# Side-chain replacements in a minibinder against an HxlR-type helix-turn-helix protein

The target is an HTH hxlR-type domain-containing protein from Actinomycetes.

Target sequence: MSQASARVNGMSVFDPECTSRSVLEHATGRWGSLALAALTDGPLRFAEVRRAVNGISDRMLSQTLQRLHSDGLISRTELSTIPPRVEYELTGIGRPIADRIVDLIDAIYEQLPAIVTHQRSRDQAESGNPVEAGQL

Starting binder sequence: HLTPEERTKALQQELDFLELLYTNSLSLVQDIKEKPGLYTQAEKERNRQNIISAAAEIAEVKRKLA

Co-folded model of the target and the binder:
């Protein structure tokens, strides 16, 4: 198992020009991570991914899915042409990555009460603090 | 400036995306027909507009590639 700072075949996520960096960006982006997580329970039609990710424009969802497909993390199958039916599924490459995304989401859920408490305490302190940047 | 080869490659990539968007939007029409209660009228109208705009953009890119 590689540490985050390790290199794999000369590639590092900390090198902005490496493929590993772009794949990381696609998989952990706002929409890519949700799409991958949605697919962990099996193949979904476009409409089903759309409902699961919720709040994304259809154009942005299609772009997100195209990027994940181009990385080899998901497959896209046209089950029929008339009427069009399109299905998305994790690949063998994408499955381990999606599983780690779900682990991240689970970790966020576990810490969420503390996170919300911290945010509320900070919001109250910031609104009462005259040195906050927004008034200068 | 892009070379002619770079311009053609960029146009082909744009076409590939637009055809994917178009097909995804058409597949959503089918889902709306099968499960209409899952969709608002606004969602149905947005999907219709996506289909129309994608079709127009596809035609434009194809003219540039011709």
């Amino acid at each position: 198992m590689s540490q985050a700072s390790a290199r794999v075949n000369g590639m590092s996520v900390f090198d902005p020009e490496c493929t590993s960096r772009s794949v990381l960006e696609h998989a952990t982006g706002r929409w890519g991570s949700l799409a991958l997580a949605a697919l962990t329970d099996g193949p979904l039609r476009f409409a089903e991914v759309r409902r699961a990710v919720n709040g994304i424009s259809d154009r942005m969802l299609s772009q997100t899915l195209q990027r994940l497909h181009s990385d080899g993390l998901i497959s896209r199958t046209e089950l029929s042409t008339i009427p069009p039916r399109v299905e998305y599924e994790l690949t063998g490459i994408g499955r381990p990555i999606a599983d780690r995304i779900v682990d991240l989401i689970d970790a966020i859920y576990e810490q969420l009460p503390a996170i919300v408490t911290h945010q509320r305490s900070r919001d109250q302190a910031e609104s009462g603090n005259p040195v906050e940047a927004g008034q200068l | 400036h892009l070379t002619p080869e770079e311009r053609t490659k960029a146009l082909q990539q744009e076409l590939d995306f637009l055809e994917l968007l178009y097909t995804n939007s058409l597949s959503l029409v089918q889902d709306i027909k099968e499960k209409p209660g899952l969709y608002t009228q606004a969602e149905k109208e947005r999907n219709r507009q996506n289909i129309i705009s994608a079709a127009a953009e596809i035609a434009e890119v194809k003219r540039k590639l011709a």

All structures and binding effects here are computed predictions, and it would take experiments to confirm them.

## The binder's polar periphery

The first variant puts glutamate in place of Gln41, a residue on the binder's second helix with no stable contact to the target. Predicted engagement of the target is essentially unchanged. The glutamate finds no partner either, which probably explains why the added charge matters so little. The starting design remains the template, meaning the best design so far, on which each new variant is built.

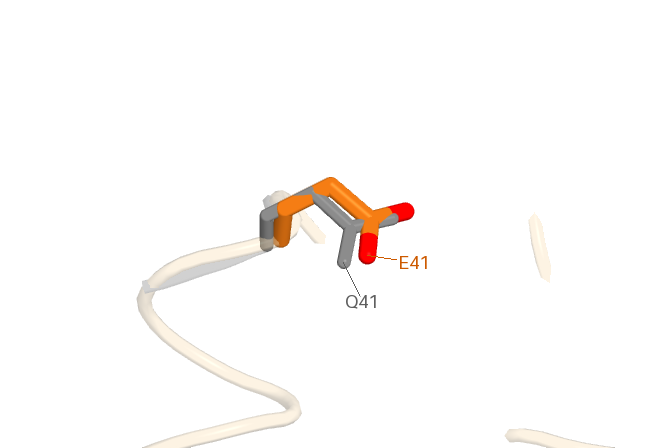
Glutamate (orange) in place of Gln41 (gray), with no target residue (blue in other close-ups) near enough to draw. Throughout, dashed lines are the polar contacts of just the one model drawn; only those that persist from model to model count as bonds in the text.

Next comes valine in place of Glu34, which forms a salt bridge from the binder's first helix to target Arg85. Against the template, the variant is computed to be about equivalent and is not kept. Valine makes no lasting contact, so the bridge looks dispensable, perhaps because water competes well for exposed charges.

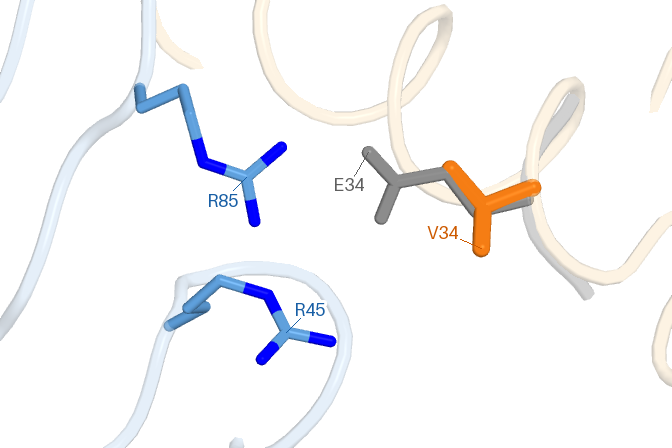
Valine in place of Glu34, with target Arg45 and Arg85.

Binder Asp31 pairs with target Arg45 and Arg51 and rests against Ala47. When proline is introduced in its place, the modelled complex is about as tight as before, and the template stays. Proline keeps only the Ala47 contact. Other contacts shift, with binder Leu21 and Ser25 now reaching target Asp58, so gains may offset losses.

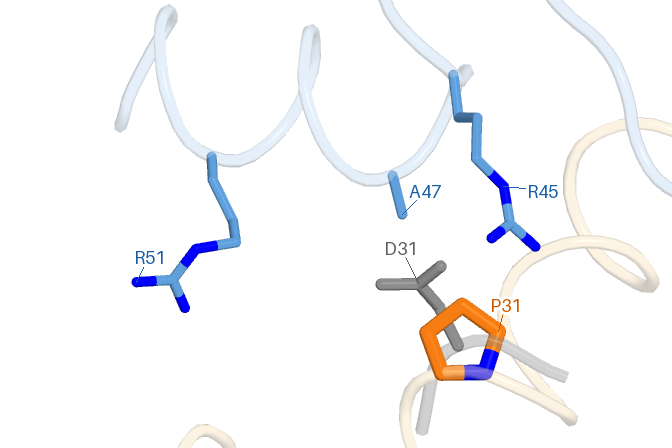
Proline in place of Asp31, with target Arg45, Ala47 and Arg51.

## Around target Gln66

Now take tryptophan in place of Leu20, which lies on the first helix against target Ser62, Gln66 and Arg76. After this replacement the predicted affinity is higher, and the variant becomes the template. The indole retains Gln66 and Arg76 and extends to target Leu65, His69 and Tyr88. It likely covers a broad patch between the target's helix and strands that leucine only partly fills, outweighing the loss of binder Asn24's hydrogen bond to Arg76.

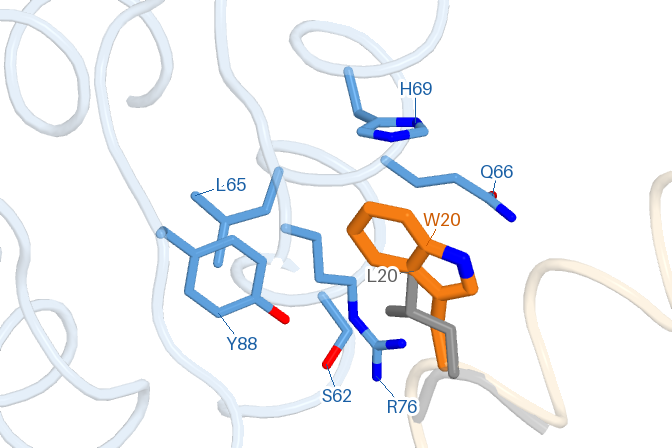
Tryptophan in place of Leu20, with target Ser62, Leu65, Gln66, His69, Arg76 and Tyr88.

One helical turn earlier, glutamine goes in place of Asp16, whose backbone hydrogen-bonds to target Gln66. The prediction is that this is probably neutral, so aspartate stays. Glutamine only grazes Gln66, and although binder Thr23 and Asn24 gain hydrogen bonds to target Arg76, these bring no evident net benefit.

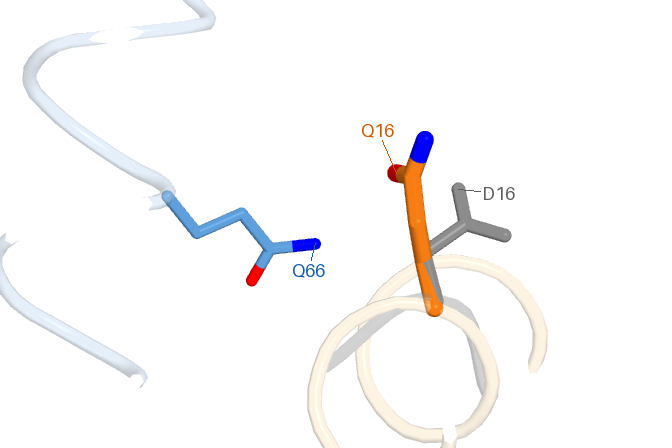
Glutamine in place of Asp16, with target Gln66.

## The target's strand edge and the Arg50 helix

Binder Ser27 lightly brushes target Pro84, Arg85 and Val86, where a loop runs into a strand. With tyrosine in its place, predicted engagement wanes, and serine is retained. The ring makes fuller contact with those same residues, but binder Leu26 loses target Pro84 and binder Phe17 loses target Ser62. A plausible reading is that bulk here nudges the whole helix out of position.

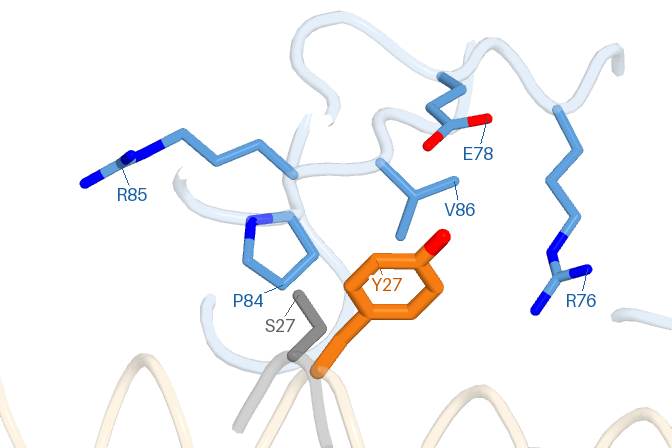
Tyrosine in place of Ser27, with target Arg76, Glu78, Pro84, Arg85 and Val86.

Next door, proline goes in place of Leu28, which nestles against target Phe46, Ala47 and Arg50. This variant is computed to bind worse than the template and is dropped. Proline does not reach Arg50, and despite some new contacts elsewhere, the links from binder Tyr39 to target Arg51 and from binder Glu43 to Arg50 disappear. Both the shorter side chain and proline's tendency to distort helices could contribute.

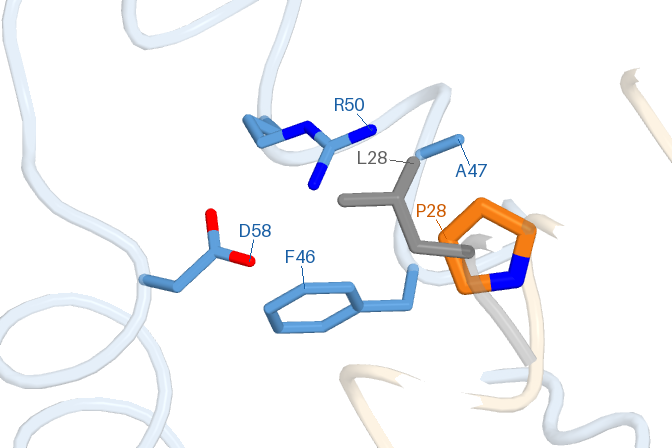
Proline in place of Leu28, with target Phe46, Ala47, Arg50 and Asp58.

On the second helix, binder Glu43 forms a salt bridge with target Arg50. When leucine takes its place, the modelled complex is weaker, so glutamate stays. Leucine still touches the arginine but cannot balance its charge, and binder Leu28 loses its own contact with Arg50. The salt bridge may therefore also hold the arginine where Leu28 can lean on it.

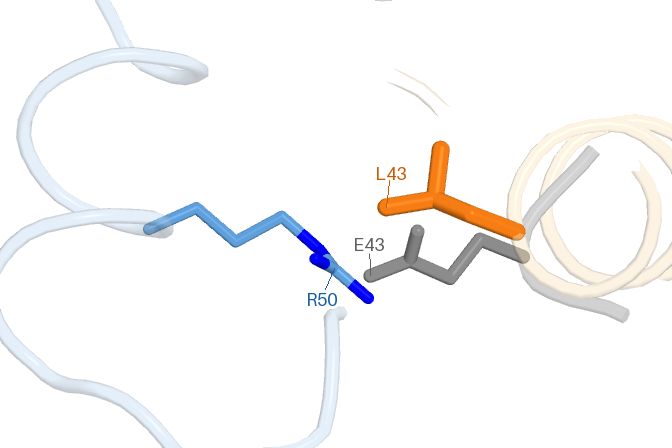
Leucine in place of Glu43, with target Arg50.

Back on the first helix, tyrosine goes in place of Glu34, the partner of target Arg85. The expected affinity afterwards is about the same, and the template is unchanged. Tyrosine settles on no target residue, while binder Leu38 gains contact with target Arg51 and binder Asp31 loses its bridge to target Arg45. As with valine, giving up this glutamate seems to cost little.

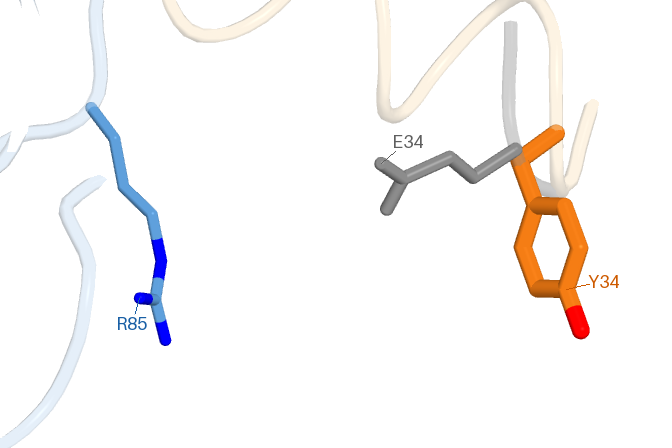
Tyrosine in place of Glu34, with target Arg85.

Another variant has glutamine in place of Ser27, the small residue skimming target Pro84, Arg85 and Val86. It is predicted to be a poorer binder and is set aside. Glutamine lies against Arg85 and Val86 and even hydrogen-bonds to the Val86 backbone, so the contacts alone do not explain the result. Taken with tyrosine, it suggests there is little room here for a larger side chain.

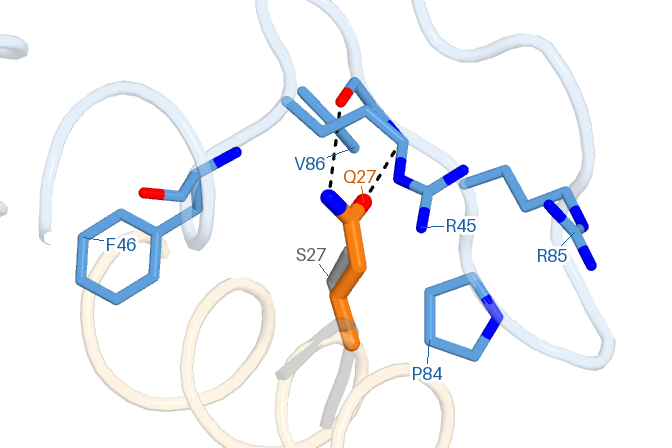
Glutamine in place of Ser27, with target Arg45, Phe46, Pro84, Arg85 and Val86.

## The middle of the interface and its flanks

Binder Leu18 makes only glancing contact with target Arg59. With glutamate in its place, predicted engagement holds steady, and the replacement is not carried forward. Glu18 forms a salt bridge with Arg59, but binder Glu57 loses its bridge to the same arginine. The design apparently just trades one partner for another.

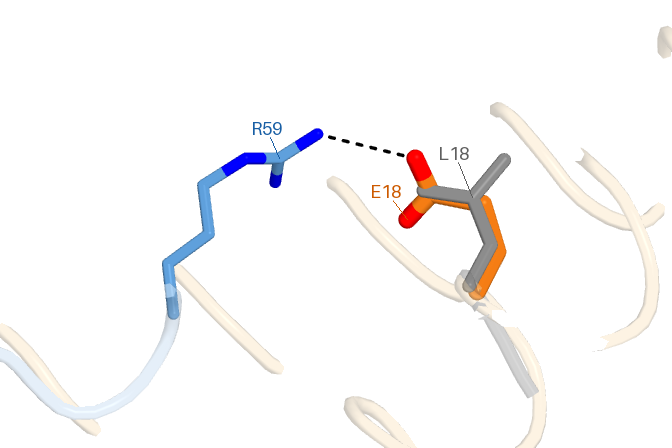
Glutamate in place of Leu18, with target Arg59.

Consider leucine in place of Asn24, which sits against target Phe46 and hydrogen-bonds to Ser62 and Tyr88. Compared with the template, computed binding is far worse, and asparagine stays. The binder can no longer be placed reliably on the target, so there are no new contacts to describe. Leucine is similar in size but lacks the amide, so it would probably leave those target hydroxyls covered and without partners.

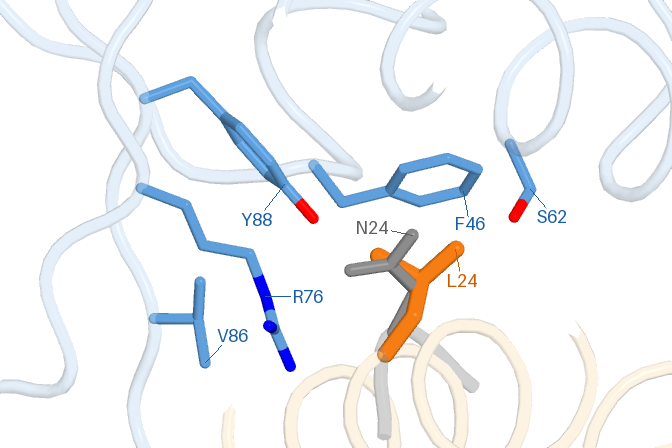
Leucine in place of Asn24, with target Phe46, Ser62, Arg76, Val86 and Tyr88.

Glutamine in place of Asn24 moves the amide that serves target Ser62 and Tyr88 outward by one methylene. When it is introduced, the predicted complex is weaker, and the template stands. Glutamine keeps Phe46 and the bond to Ser62 but misses Tyr88. Binder Trp20 gains contacts, while binder Leu28 loses target Ala47 and Arg50. The site appears to need a particular reach as well as polarity.

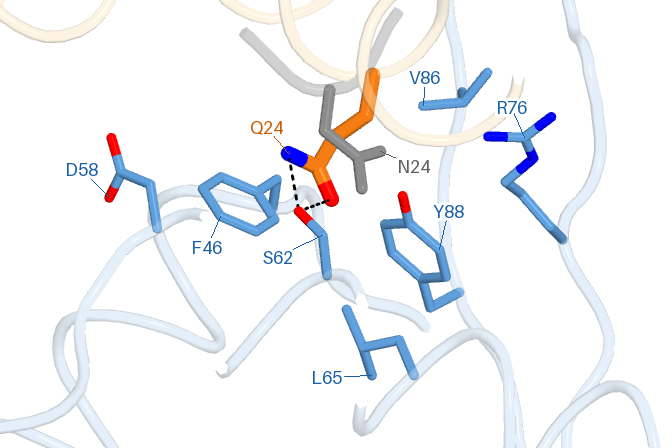
Glutamine in place of Asn24, with target residues including Phe46, Ser62 and Tyr88.

Farther along the helix, glutamate goes in place of Gln30, which rests on Pro83 in the target's loop. The computed affinity after this replacement is about the same, so glutamine remains. Glutamate touches Pro83 too, suggesting that this contact depends more on shape than on charge. New contacts from binder Glu34 to target Arg45 and binder Leu38 to target Arg51 make no clear difference.

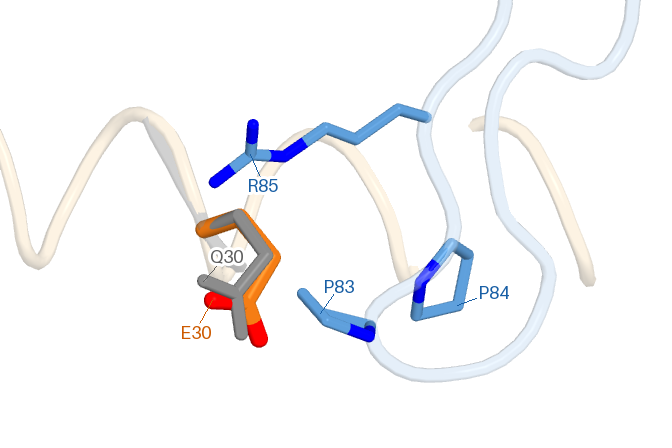
Glutamate in place of Gln30, with target Pro83, Pro84 and Arg85.

## Along the target helix bearing Asp58 and Arg59

Binder Leu21 lies against target Arg59 and Ser62. With tyrosine in its place, predicted engagement strengthens, and this becomes the template, with Trp20 retained. Tyrosine keeps those contacts and adds target Asp58. Binder Trp20 also gains hydrogen bonds to the backbone of target Ser62 and, through its own backbone, to target Arg76. The broader ring likely covers more of this polar helix face and helps seat its neighbour.

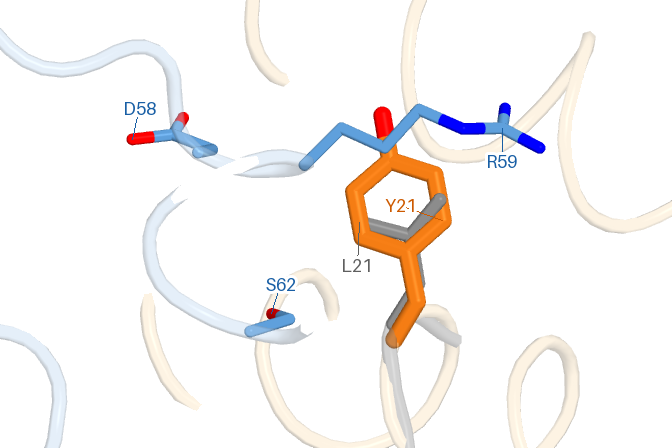
Tyrosine in place of Leu21, with target Asp58, Arg59 and Ser62.

A turn away, leucine goes in place of Ser25, which has no persistent contact with the target. By prediction this is probably a better binder, and it becomes the template. Leucine reaches target Asp58, binder Thr23 settles against target Arg76, and binder Ser27 meets target Arg85 and hydrogen-bonds to the Val86 backbone. The extra packing may be responsible, possibly helped by leucine's greater preference for helices.

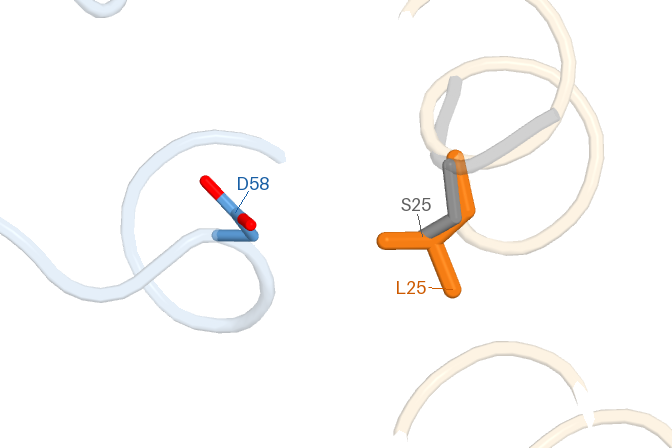
Leucine in place of Ser25, with target Asp58.

Binder Phe17 spreads across target Arg59, Ser62, Gln63 and Gln66. With glutamine in its place, modelled engagement falls off, so phenylalanine is kept. Glutamine only skims Gln63 and Gln66. Binder Tyr21 gains a backbone hydrogen bond to target Ser62, but binder Trp20 loses target Leu65 and binder Ser27 loses its hold on the strand. The flat ring seems to provide support that a flexible polar chain cannot.

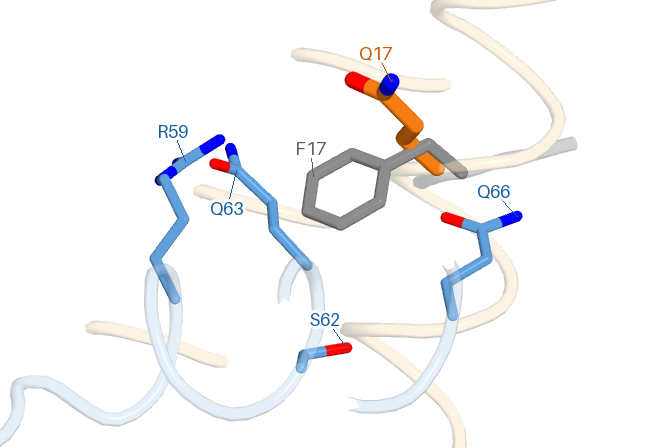
Glutamine in place of Phe17, with target Arg59, Ser62, Gln63 and Gln66.

## The interface as a whole

The best design has tryptophan in place of Leu20, tyrosine in place of Leu21 and leucine in place of Ser25. It is predicted to bind far better than the starting design, and its interface is modelled with confidence.

Final binder sequence: HLTPEERTKALQQELDFLEWYYTNLLSLVQDIKEKPGLYTQAEKERNRQNIISAAAEIAEVKRKLA

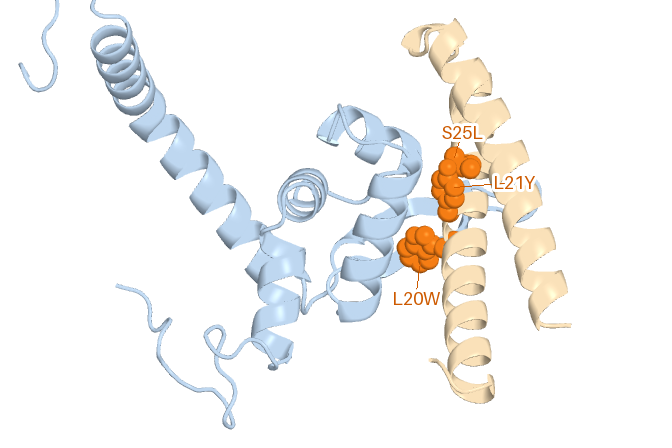
The final complex, with the target pale blue, the binder pale orange and the replaced side chains as orange spheres.

The predictions favor a binder whose first helix lays large side chains along the target helix from Asp58 to His69: phenylalanine at binder position 17, tryptophan at 20, tyrosine at 21 and leucine at 25. Much of that target surface is polar, yet it appears to reward broad packing. Amid these residues, the preferred choice at 24 is asparagine, which in the final model hydrogen-bonds to target Ser62, Arg76 and Tyr88.

Beyond this core, the predictions favor a small serine at binder position 27 beside the target's strand, with leucine at 28 and glutamate at 43 sharing target Arg50. Binder positions 16, 18, 30, 31, 34 and 41 tolerate the replacements tried, so a salt bridge in a model is not enough to show that a residue matters. The changes to avoid, by these predictions, are a nonpolar or longer residue at 24, bulk at 27, proline at 28, and loss of the ring at 17 or the negative charge at 43.